# A minibinder against nuclear transport factor 2

The target was nuclear transport factor 2 from Arachnida.

Target sequence: MALNPNYEQIGKHFVQQYYAIMDDNNQRLNVANFYSETNSLMTFEGTQCMGRAKILEKFQSLTFSKIQHVITLIDSQPTFDNGVLVTVLGQLKTDDDPPHTFNQTFVLKSLGDTFFVEHDIFRLALHA

Starting binder: DYFSMSDESQLEFVVRLAEKGEIDPLRGYFMLQIILFMAIEKGNKKLAKEVREYMKKFFPELQ

Computed backbone of the complex, before any changes:
Amino acid sequence: MALNPNYEQIGKHFVQQYYAIMDDNNQRLNVANFYSETNSLMTFEGTQCMGRAKILEKFQSLTFSKIQHVITLIDSQPTFDNGVLVTVLGQLKTDDDPPHTFNQTFVLKSLGDTFFVEHDIFRLALHA
Amino acid sequence: DYFSMSDESQLEFVVRLAEKGEIDPLRGYFMLQIILFMAIEKGNKKLAKEVREYMKKFFPELQ
Repeated sequence: MALNPNYEQIGKHFVQQYYAIMDDNNQRLNVANFYSETNSLMTFEGTQCMGRAKILEKFQSLTFSKIQHVITLIDSQPTFDNGVLVTVLGQLKTDDDPPHTFNQTFVLKSLGDTFFVEHDIFRLALHA
Repeated sequence: DYFSMSDESQLEFVVRLAEKGEIDPLRGYFMLQIILFMAIEKGNKKLAKEVREYMKKFFPELQ
């Protein structure tokens, strides 16, 4: 089992690209290209979506026309299989709504010279 | 629209920018990684080989 020595740089670049795509009104749904057809699992506010098709379907179901993410913190850890665990804390703003704090966690699965998002957990930090 | 392009056209687009020196190396390498992943997912071995060759050609330090 190998640990990727570049885990911090990989995590940072992934987050920059992921949210740049998500925040672009014309490119947002292309974030689906980070996900495998069969091997990606997303939990979005407690709802599980398996595979790229269901993940894209979840993104298409969201009712905002504009979104912006402001990233506060990025933490990355190497995995034992040359991947990267990435956790993100930030705020997002949809349309003219007030901003909300969110946390999102990704596991980037290595395929050697490329990668995909194997796991994605998204939560709004809504206090009760 | 880049993401409306076929995987092959996306590769041509990234390669053209790399040839002109108009793309940040880390961004270019990252874009090629995404194209490579899609080629692998679709079983397109010819494209996967081609993408790997361009990764070595334009971004050898990032291997």

Every structure and every effect on binding described here was predicted by computation rather than measured.

## The N-terminal loop and the second helix

Round 1 tested D1N, which was predicted to be affinity-neutral. Asp1, in the binder's N-terminal loop, had hydrogen-bonded to target Gln27, and Asn1 kept that bond while also resting against the residue. The bond apparently needed no negative charge. The starting design remained the baseline.

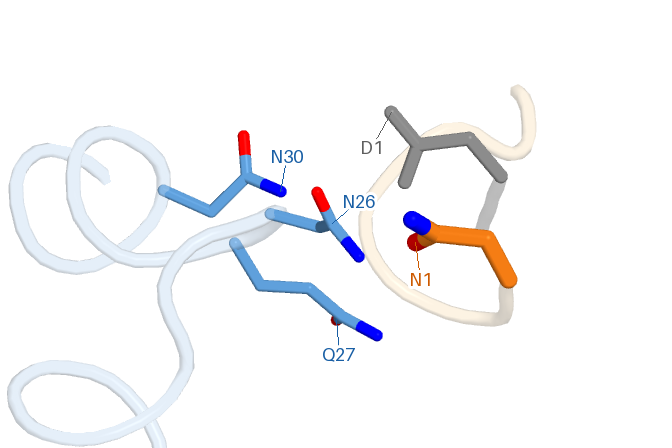
D1N near target Asn26, Gln27 and Asn30, with the old side chain gray, the new one orange and target residues blue. Only one of the repeated predictions is pictured each time, with dashes for its possible hydrogen bonds; the text counts only contacts that most of the models share.

For E41W, in round 2, binding was expected to fall sharply. Glu41, on the binder's second helix, had formed a salt bridge with target Arg52 and hydrogen bonds to target Ser36 and the backbone of target Glu37. The variant could not be placed reliably, probably because a bulky, uncharged ring could not replace a carboxylate in this polar network. The mutation was discarded.

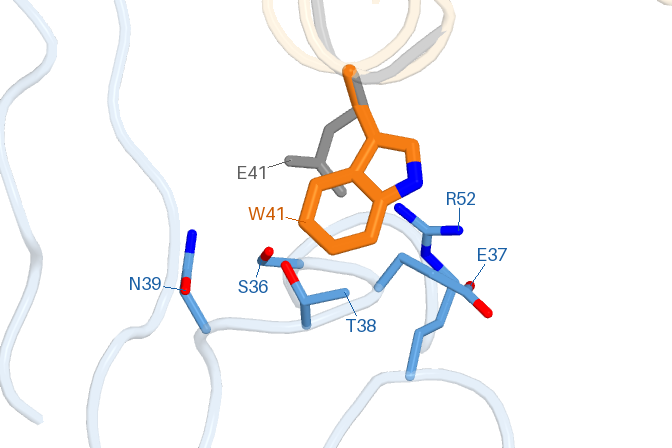
E41W laid onto the baseline pose, near target Ser36, Glu37 and Arg52.

Round 3 altered the binder by D1L and L36Y, and its predicted grip loosened greatly. Leucine could not reproduce the side-chain hydrogen bond of Asp1, and tyrosine may have been too large where Leu36 had lain against target Asp113 and Thr114. No dependable complex emerged to distinguish these possibilities, and the baseline stood.

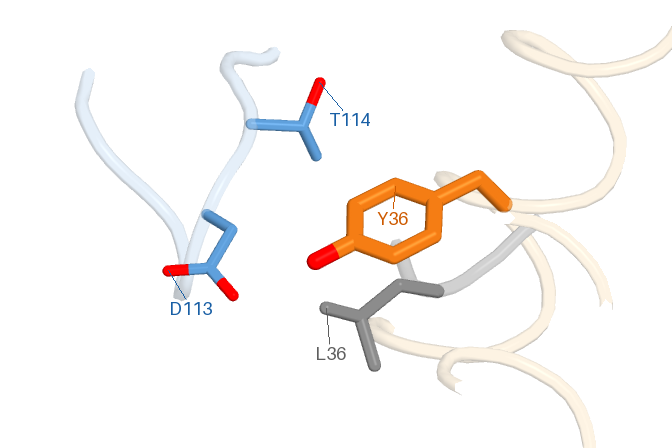
L36Y beside target Asp113 and Thr114.

Round 4 examined F3Y, R27Y, M38T and R52N, and the result was a predicted loss relative to the baseline. Binder Phe3 had contacted target Gln27 and Asn30, Met38 had met target Asn33, and Arg27 had lacked a steady partner. The binder's own Arg52, on its third helix, had formed a salt bridge with target Asp113. Removing that charge was one plausible cost, but the variant's placement was uncertain. None of the four was kept.

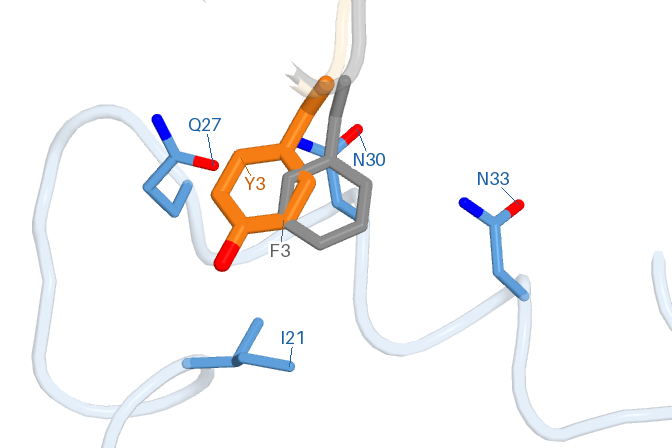
F3Y laid onto the baseline pose, near target Ile21, Gln27, Asn30 and Asn33.

In round 5, I34Q was computed to be a probable improvement. On the second helix, both Ile34 and its replacement lay against target Phe34, so the contacts did not explain the gain. The position evidently did not require a branched hydrophobic side chain. Gln34 entered the baseline.

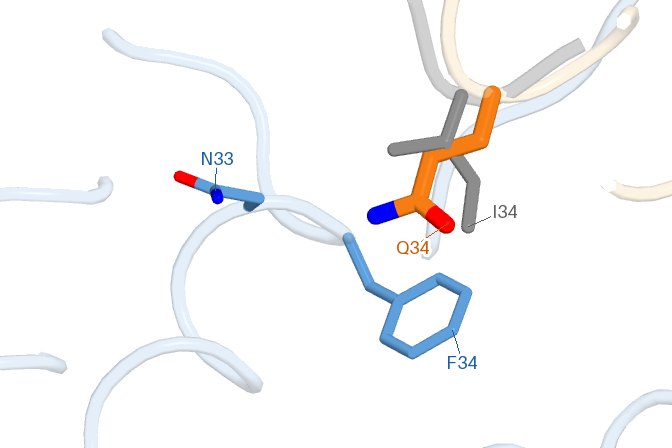
I34Q beside target Asn33 and Phe34.

## Where the second helix meets the target's helices and strands

Round 6 combined D1Q, L26H, F30M and Q33L, a set predicted to be strongly affinity-reducing. Leu26 had covered target Gln9 and His13, while Phe30 had rested on target His13, Gln17 and Phe115. Gln33 had hydrogen-bonded to the backbone of target Asp113, which a leucine side chain cannot do. Losing that bond or the aromatic ring may have mattered, although the new contacts could not be determined. The set was dropped.

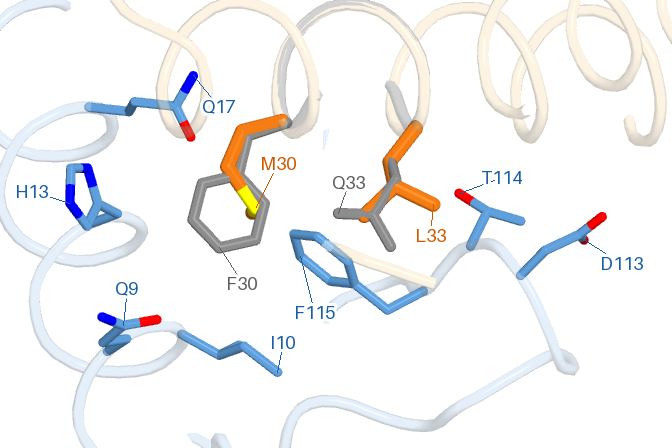
F30M and Q33L laid onto the baseline pose, near target His13, Gln17, Asp113, Thr114 and Phe115.

For D1L, M31R and R52V, in round 7, binding was expected to drop steeply. The mutations removed the binder side chains that had bonded to target Gln27 and Asp113, and put a long, charged residue where Met31 had only grazed target Gln17. Any of these could have contributed, since no trustworthy arrangement was found. The baseline was unchanged.

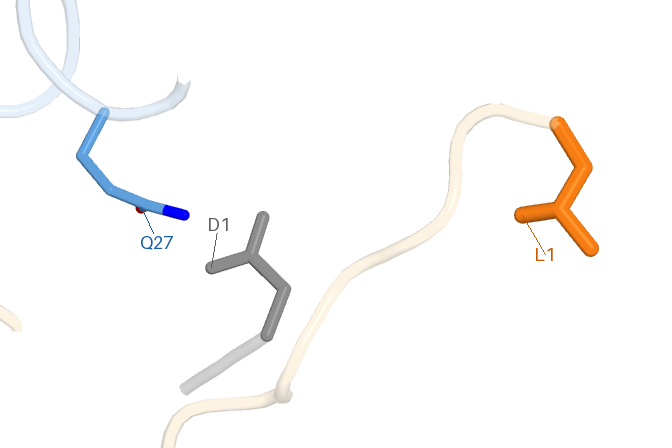
D1L laid onto the baseline pose, beside target Gln27.

Round 8 introduced D1Q, F30T, Q33K and F37V, and the modelled grip became much weaker. Phe37 had nestled among target Tyr35, Ser36, Leu111, Thr114 and Phe116. Exchanging both it and Phe30 for short, branched residues probably left too little side chain to cover the target. The bonds from Asp1 and Gln33 were also at risk, and the variant had no clear binding position. It was set aside.

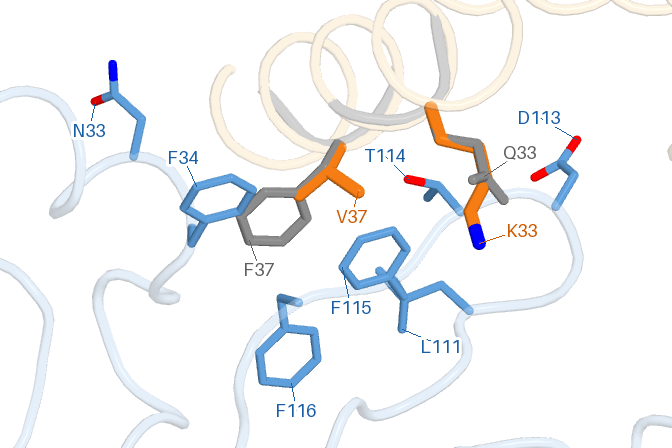
F37V and Q33K laid onto the baseline pose, near target Phe34, Leu111, Asp113, Thr114 and Phe116.

Round 9 examined L26D with R27N and gave a predicted gain over the baseline. Asp26 only brushed target Gln9 and His13, against which Leu26 had packed, while Asn27 made a hydrogen bond to target His13 that Arg27 had not. Binder Arg52 lost its packing against target Asp113. Short polar residues seemed to suit this polar patch, though neither mutation was tested alone. Both were carried forward.

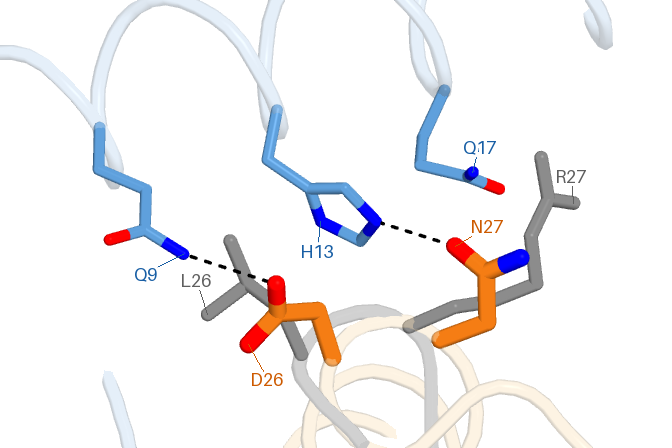
L26D and R27N beside target Gln9, His13 and Gln17.

In round 10, Q34V, E41K and M55K were computed to be a probable impairment, and a large one. Gln34 had contacted target Phe34, and Met55, on the third helix, target Asp113. The new geometry was unresolved, but lysine at position 41 would have faced target Arg52 with a like charge. As with E41W, loss of the carboxylate was a likely cause, and the baseline was retained.

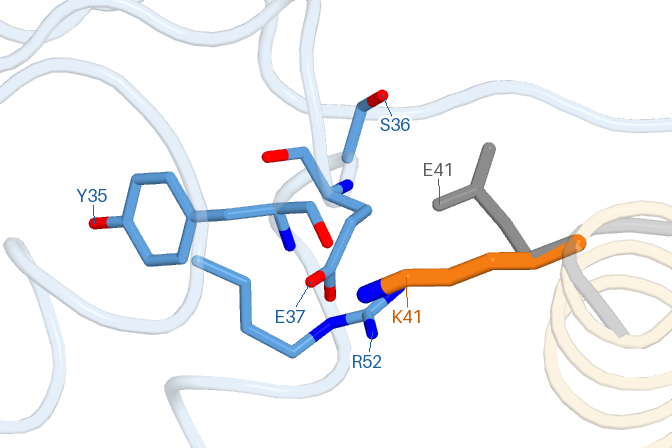
E41K laid onto the baseline pose, near target Tyr35, Ser36, Glu37 and Arg52.

Round 11 brought together N27H, F30T, L36N and E41W, which were predicted to reduce affinity severely. They replaced the binder's hydrogen-bonding partner for target His13, two hydrophobic packing residues and the glutamate that paired with target Arg52. No reliable complex was obtained. Because E41W alone had already been very costly, the round said little about the other three, and all were abandoned.

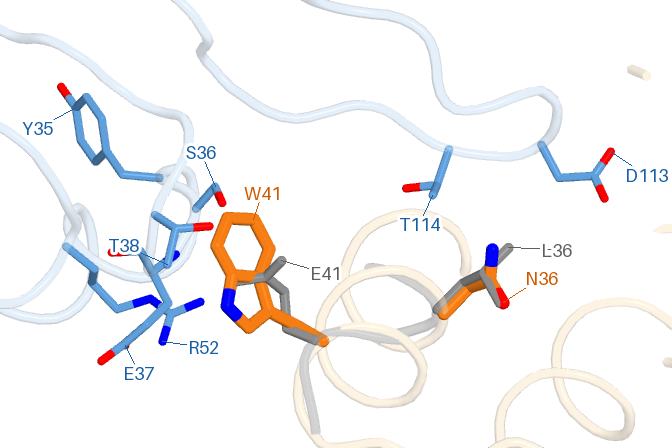
E41W and L36N laid onto the baseline pose, near target Ser36, Arg52, Asp113 and Thr114.

## The target surface from Gln27 to Phe34

For D1P, N27E and M38Q, in round 12, binding was expected to fall a long way. Pro1 and Glu27 lost the hydrogen bonds to target Gln27 and His13, and Glu41 lost its bond to target Ser36. Gln38 gained one to the backbone of target Asn33, and the binder's loop backbone formed others to target Gln27 and Asn30. These new bonds apparently did not make up for the losses, and the variant was rejected.

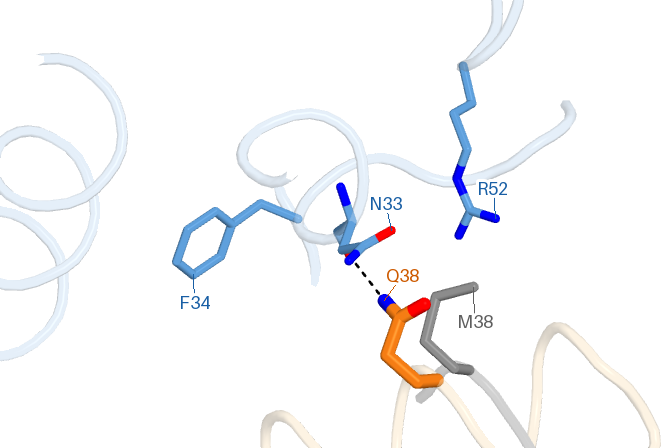
M38Q beside target Asn33, Phe34 and Arg52.

Round 13 altered the binder by Y2F, F3Y, Y29F and Q34G, and its predicted grip tightened. Phe2 settled against target Asn30, whereas Tyr2 had lacked a steady contact, and the ring at position 3 moved from target Ile21, Gln27 and Asn30 to target Leu29. Phe29 had no stable partner, and Gly34 scarcely reached the target.

Elsewhere, binder Gln10 gained a hydrogen bond to target Asn33, Asn27 traded its bond to target His13 for a backbone bond to target Gln17, and Phe30 shifted from target His13 to Phe14. Removing the side chain at position 34 may have let the binder reseat itself, but the credit could not be divided. All four mutations joined the baseline.

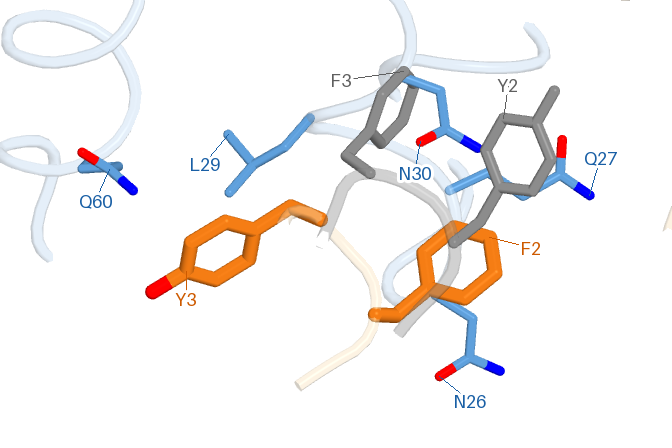
F3Y and Y2F, with the old binder laid onto the new pose, near target Gln27, Leu29 and Asn30.

In round 14, F2L, D26Y and M38Q were computed to make little difference. Leu2 preserved the contact with target Asn30, and Tyr26, like Asp26, stayed at the fringe. Gln38 kept methionine's packing against target Asn33 and Arg52 and added hydrogen bonds to both. Such bonds may only have repaid the cost of taking an amide out of water. The baseline stayed as it was.

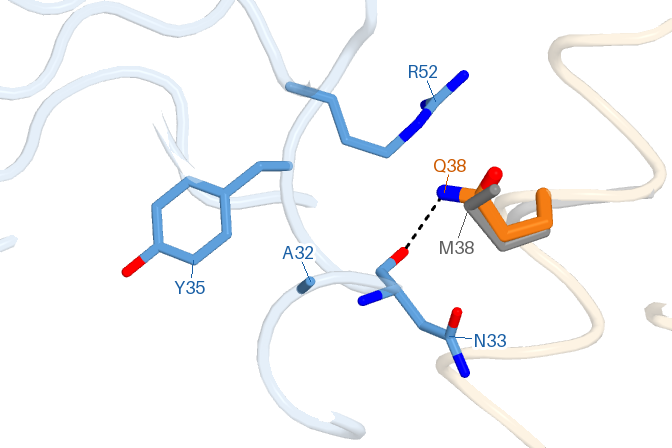
M38Q among target Ala32, Asn33, Tyr35 and Arg52.

Round 15 tested F2D, F30S and M38L, which were predicted to lower affinity greatly. By now Phe30 occupied a largely hydrophobic site formed by target Phe14, Gln17, Tyr18, Ile21, Phe34 and Phe115, which a small polar serine could hardly fill. That was a likely cause, although the packing of Phe2 and Met38 was also at stake and the variant's orientation was uncertain. It was not kept.

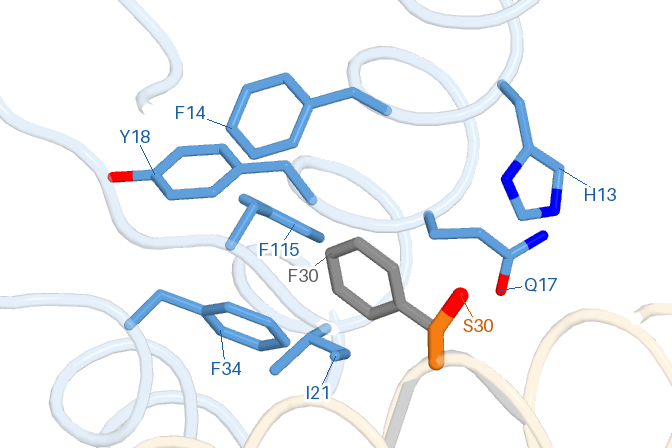
F30S laid onto the baseline pose, among target Phe14, Gln17, Tyr18, Ile21, Phe34 and Phe115.

## The first helix and the edges of the interface

For Y3V and Q10I, in round 16, binding was expected to decline sharply. Val3 lost the tyrosine's contact with target Leu29 and only skimmed target Leu56 and Gln60. Ile10, on the first helix, could not hydrogen-bond to target Asn33, and Phe37 lost contact with target Tyr35. New packing by binder Phe2, Phe13 and Met31 apparently did not compensate, so both mutations were dropped.

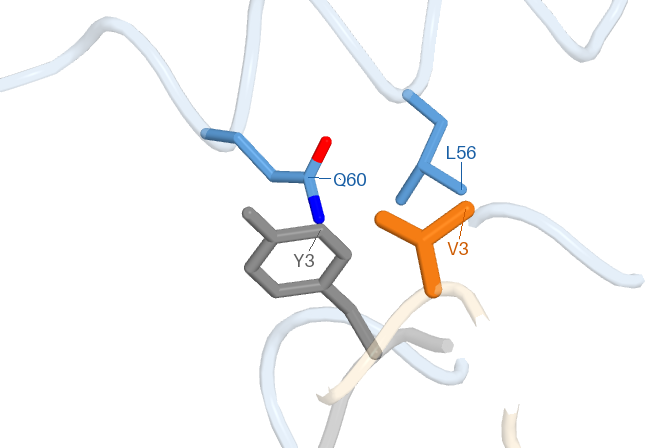
Y3V, with the old binder laid onto the new pose, near target Leu56 and Gln60.

Round 17 introduced D7N, M31L and I40V, and the modelled grip grew stronger. Val40 fitted against target Leu111 and Thr114, where Ile40 had only grazed the latter, while Asn7 and Leu31 made marginal contact. Binder Tyr3 reached target Leu56, and Asn27 switched its hydrogen bonding from target Gln17 to Gln27. Phe30 lost target Phe115, and Gln33 its backbone bond to target Thr114. A subtle adjustment of fit may have produced the gain, and all three mutations were adopted.

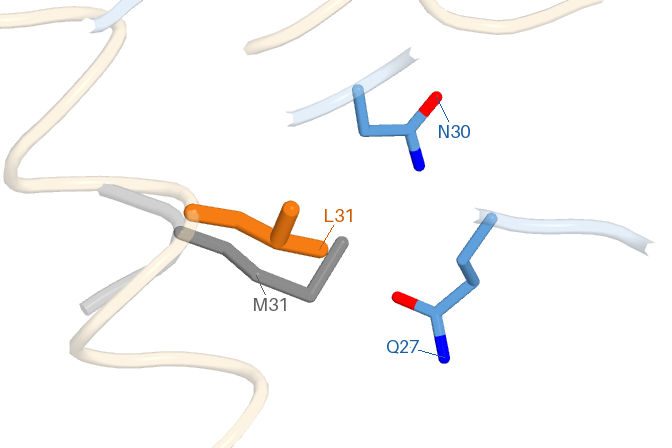
M31L beside target Gln27 and Asn30.

Round 18 examined D26E, I35V and M38Q, and the result was predicted parity with the baseline. Binder positions 26 and 35 remained peripheral, and Phe37 gained contact with target Phe115. Gln38 again hydrogen-bonded to target Arg52 and the backbone of target Asn33, but gave up methionine's packing against the arginine. The exchange appeared to be even, and the baseline was retained.

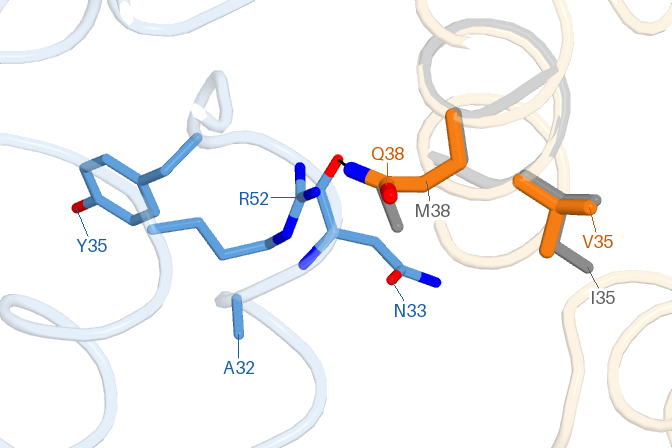
M38Q and I35V near target Ala32, Asn33, Tyr35 and Arg52.

## The interface as a whole

The best design was the one from round 17, which differed from the start by Y2F, F3Y, D7N, L26D, R27N, Y29F, M31L, I34G and I40V. Its interface was modelled with confidence, and it was predicted to bind far better than the starting binder.

Final binder: DFYSMSNESQLEFVVRLAEKGEIDPDNGFFLLQGILFMAVEKGNKKLAKEVREYMKKFFPELQ

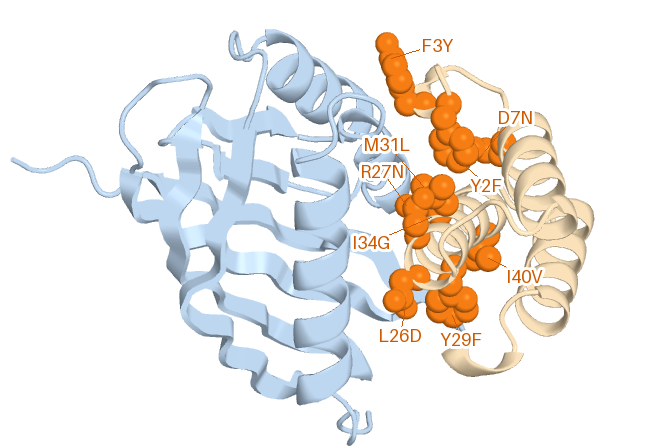
The final complex, with the target pale blue, the binder pale orange and side chains that differ from the start as orange spheres.

The predictions favored a second helix that presented two aromatic rings: Phe30 against target Phe14, Gln17, Tyr18, Ile21 and Phe34, and Phe37 against target Phe34, Tyr35, Ser36, Leu111 and Phe116. Aliphatic Leu36 and Val40 covered target Thr114, and Gln33 lay against target Phe34. Two complementary charges accompanied this core, binder Glu41 for target Arg52 and binder Arg52 for target Asp113.

Around the core, they favored a hydrophobic residue at binder position 2, an aromatic one at 3, and amides at 10 and 27 to bond with target Asn33 and Gln27. Position 34 needed no side chain, and position 38 appeared to accept methionine or glutamine, with no evident benefit from the extra hydrogen bonds.

The clearest change to avoid was replacing Glu41 with a bulky, uncharged residue. Variants that replaced Phe30, Gln33, Leu36, Phe37 or the binder's Arg52, or reversed the charge at position 41, were also consistently predicted to bind worse, although those changes always came with other mutations.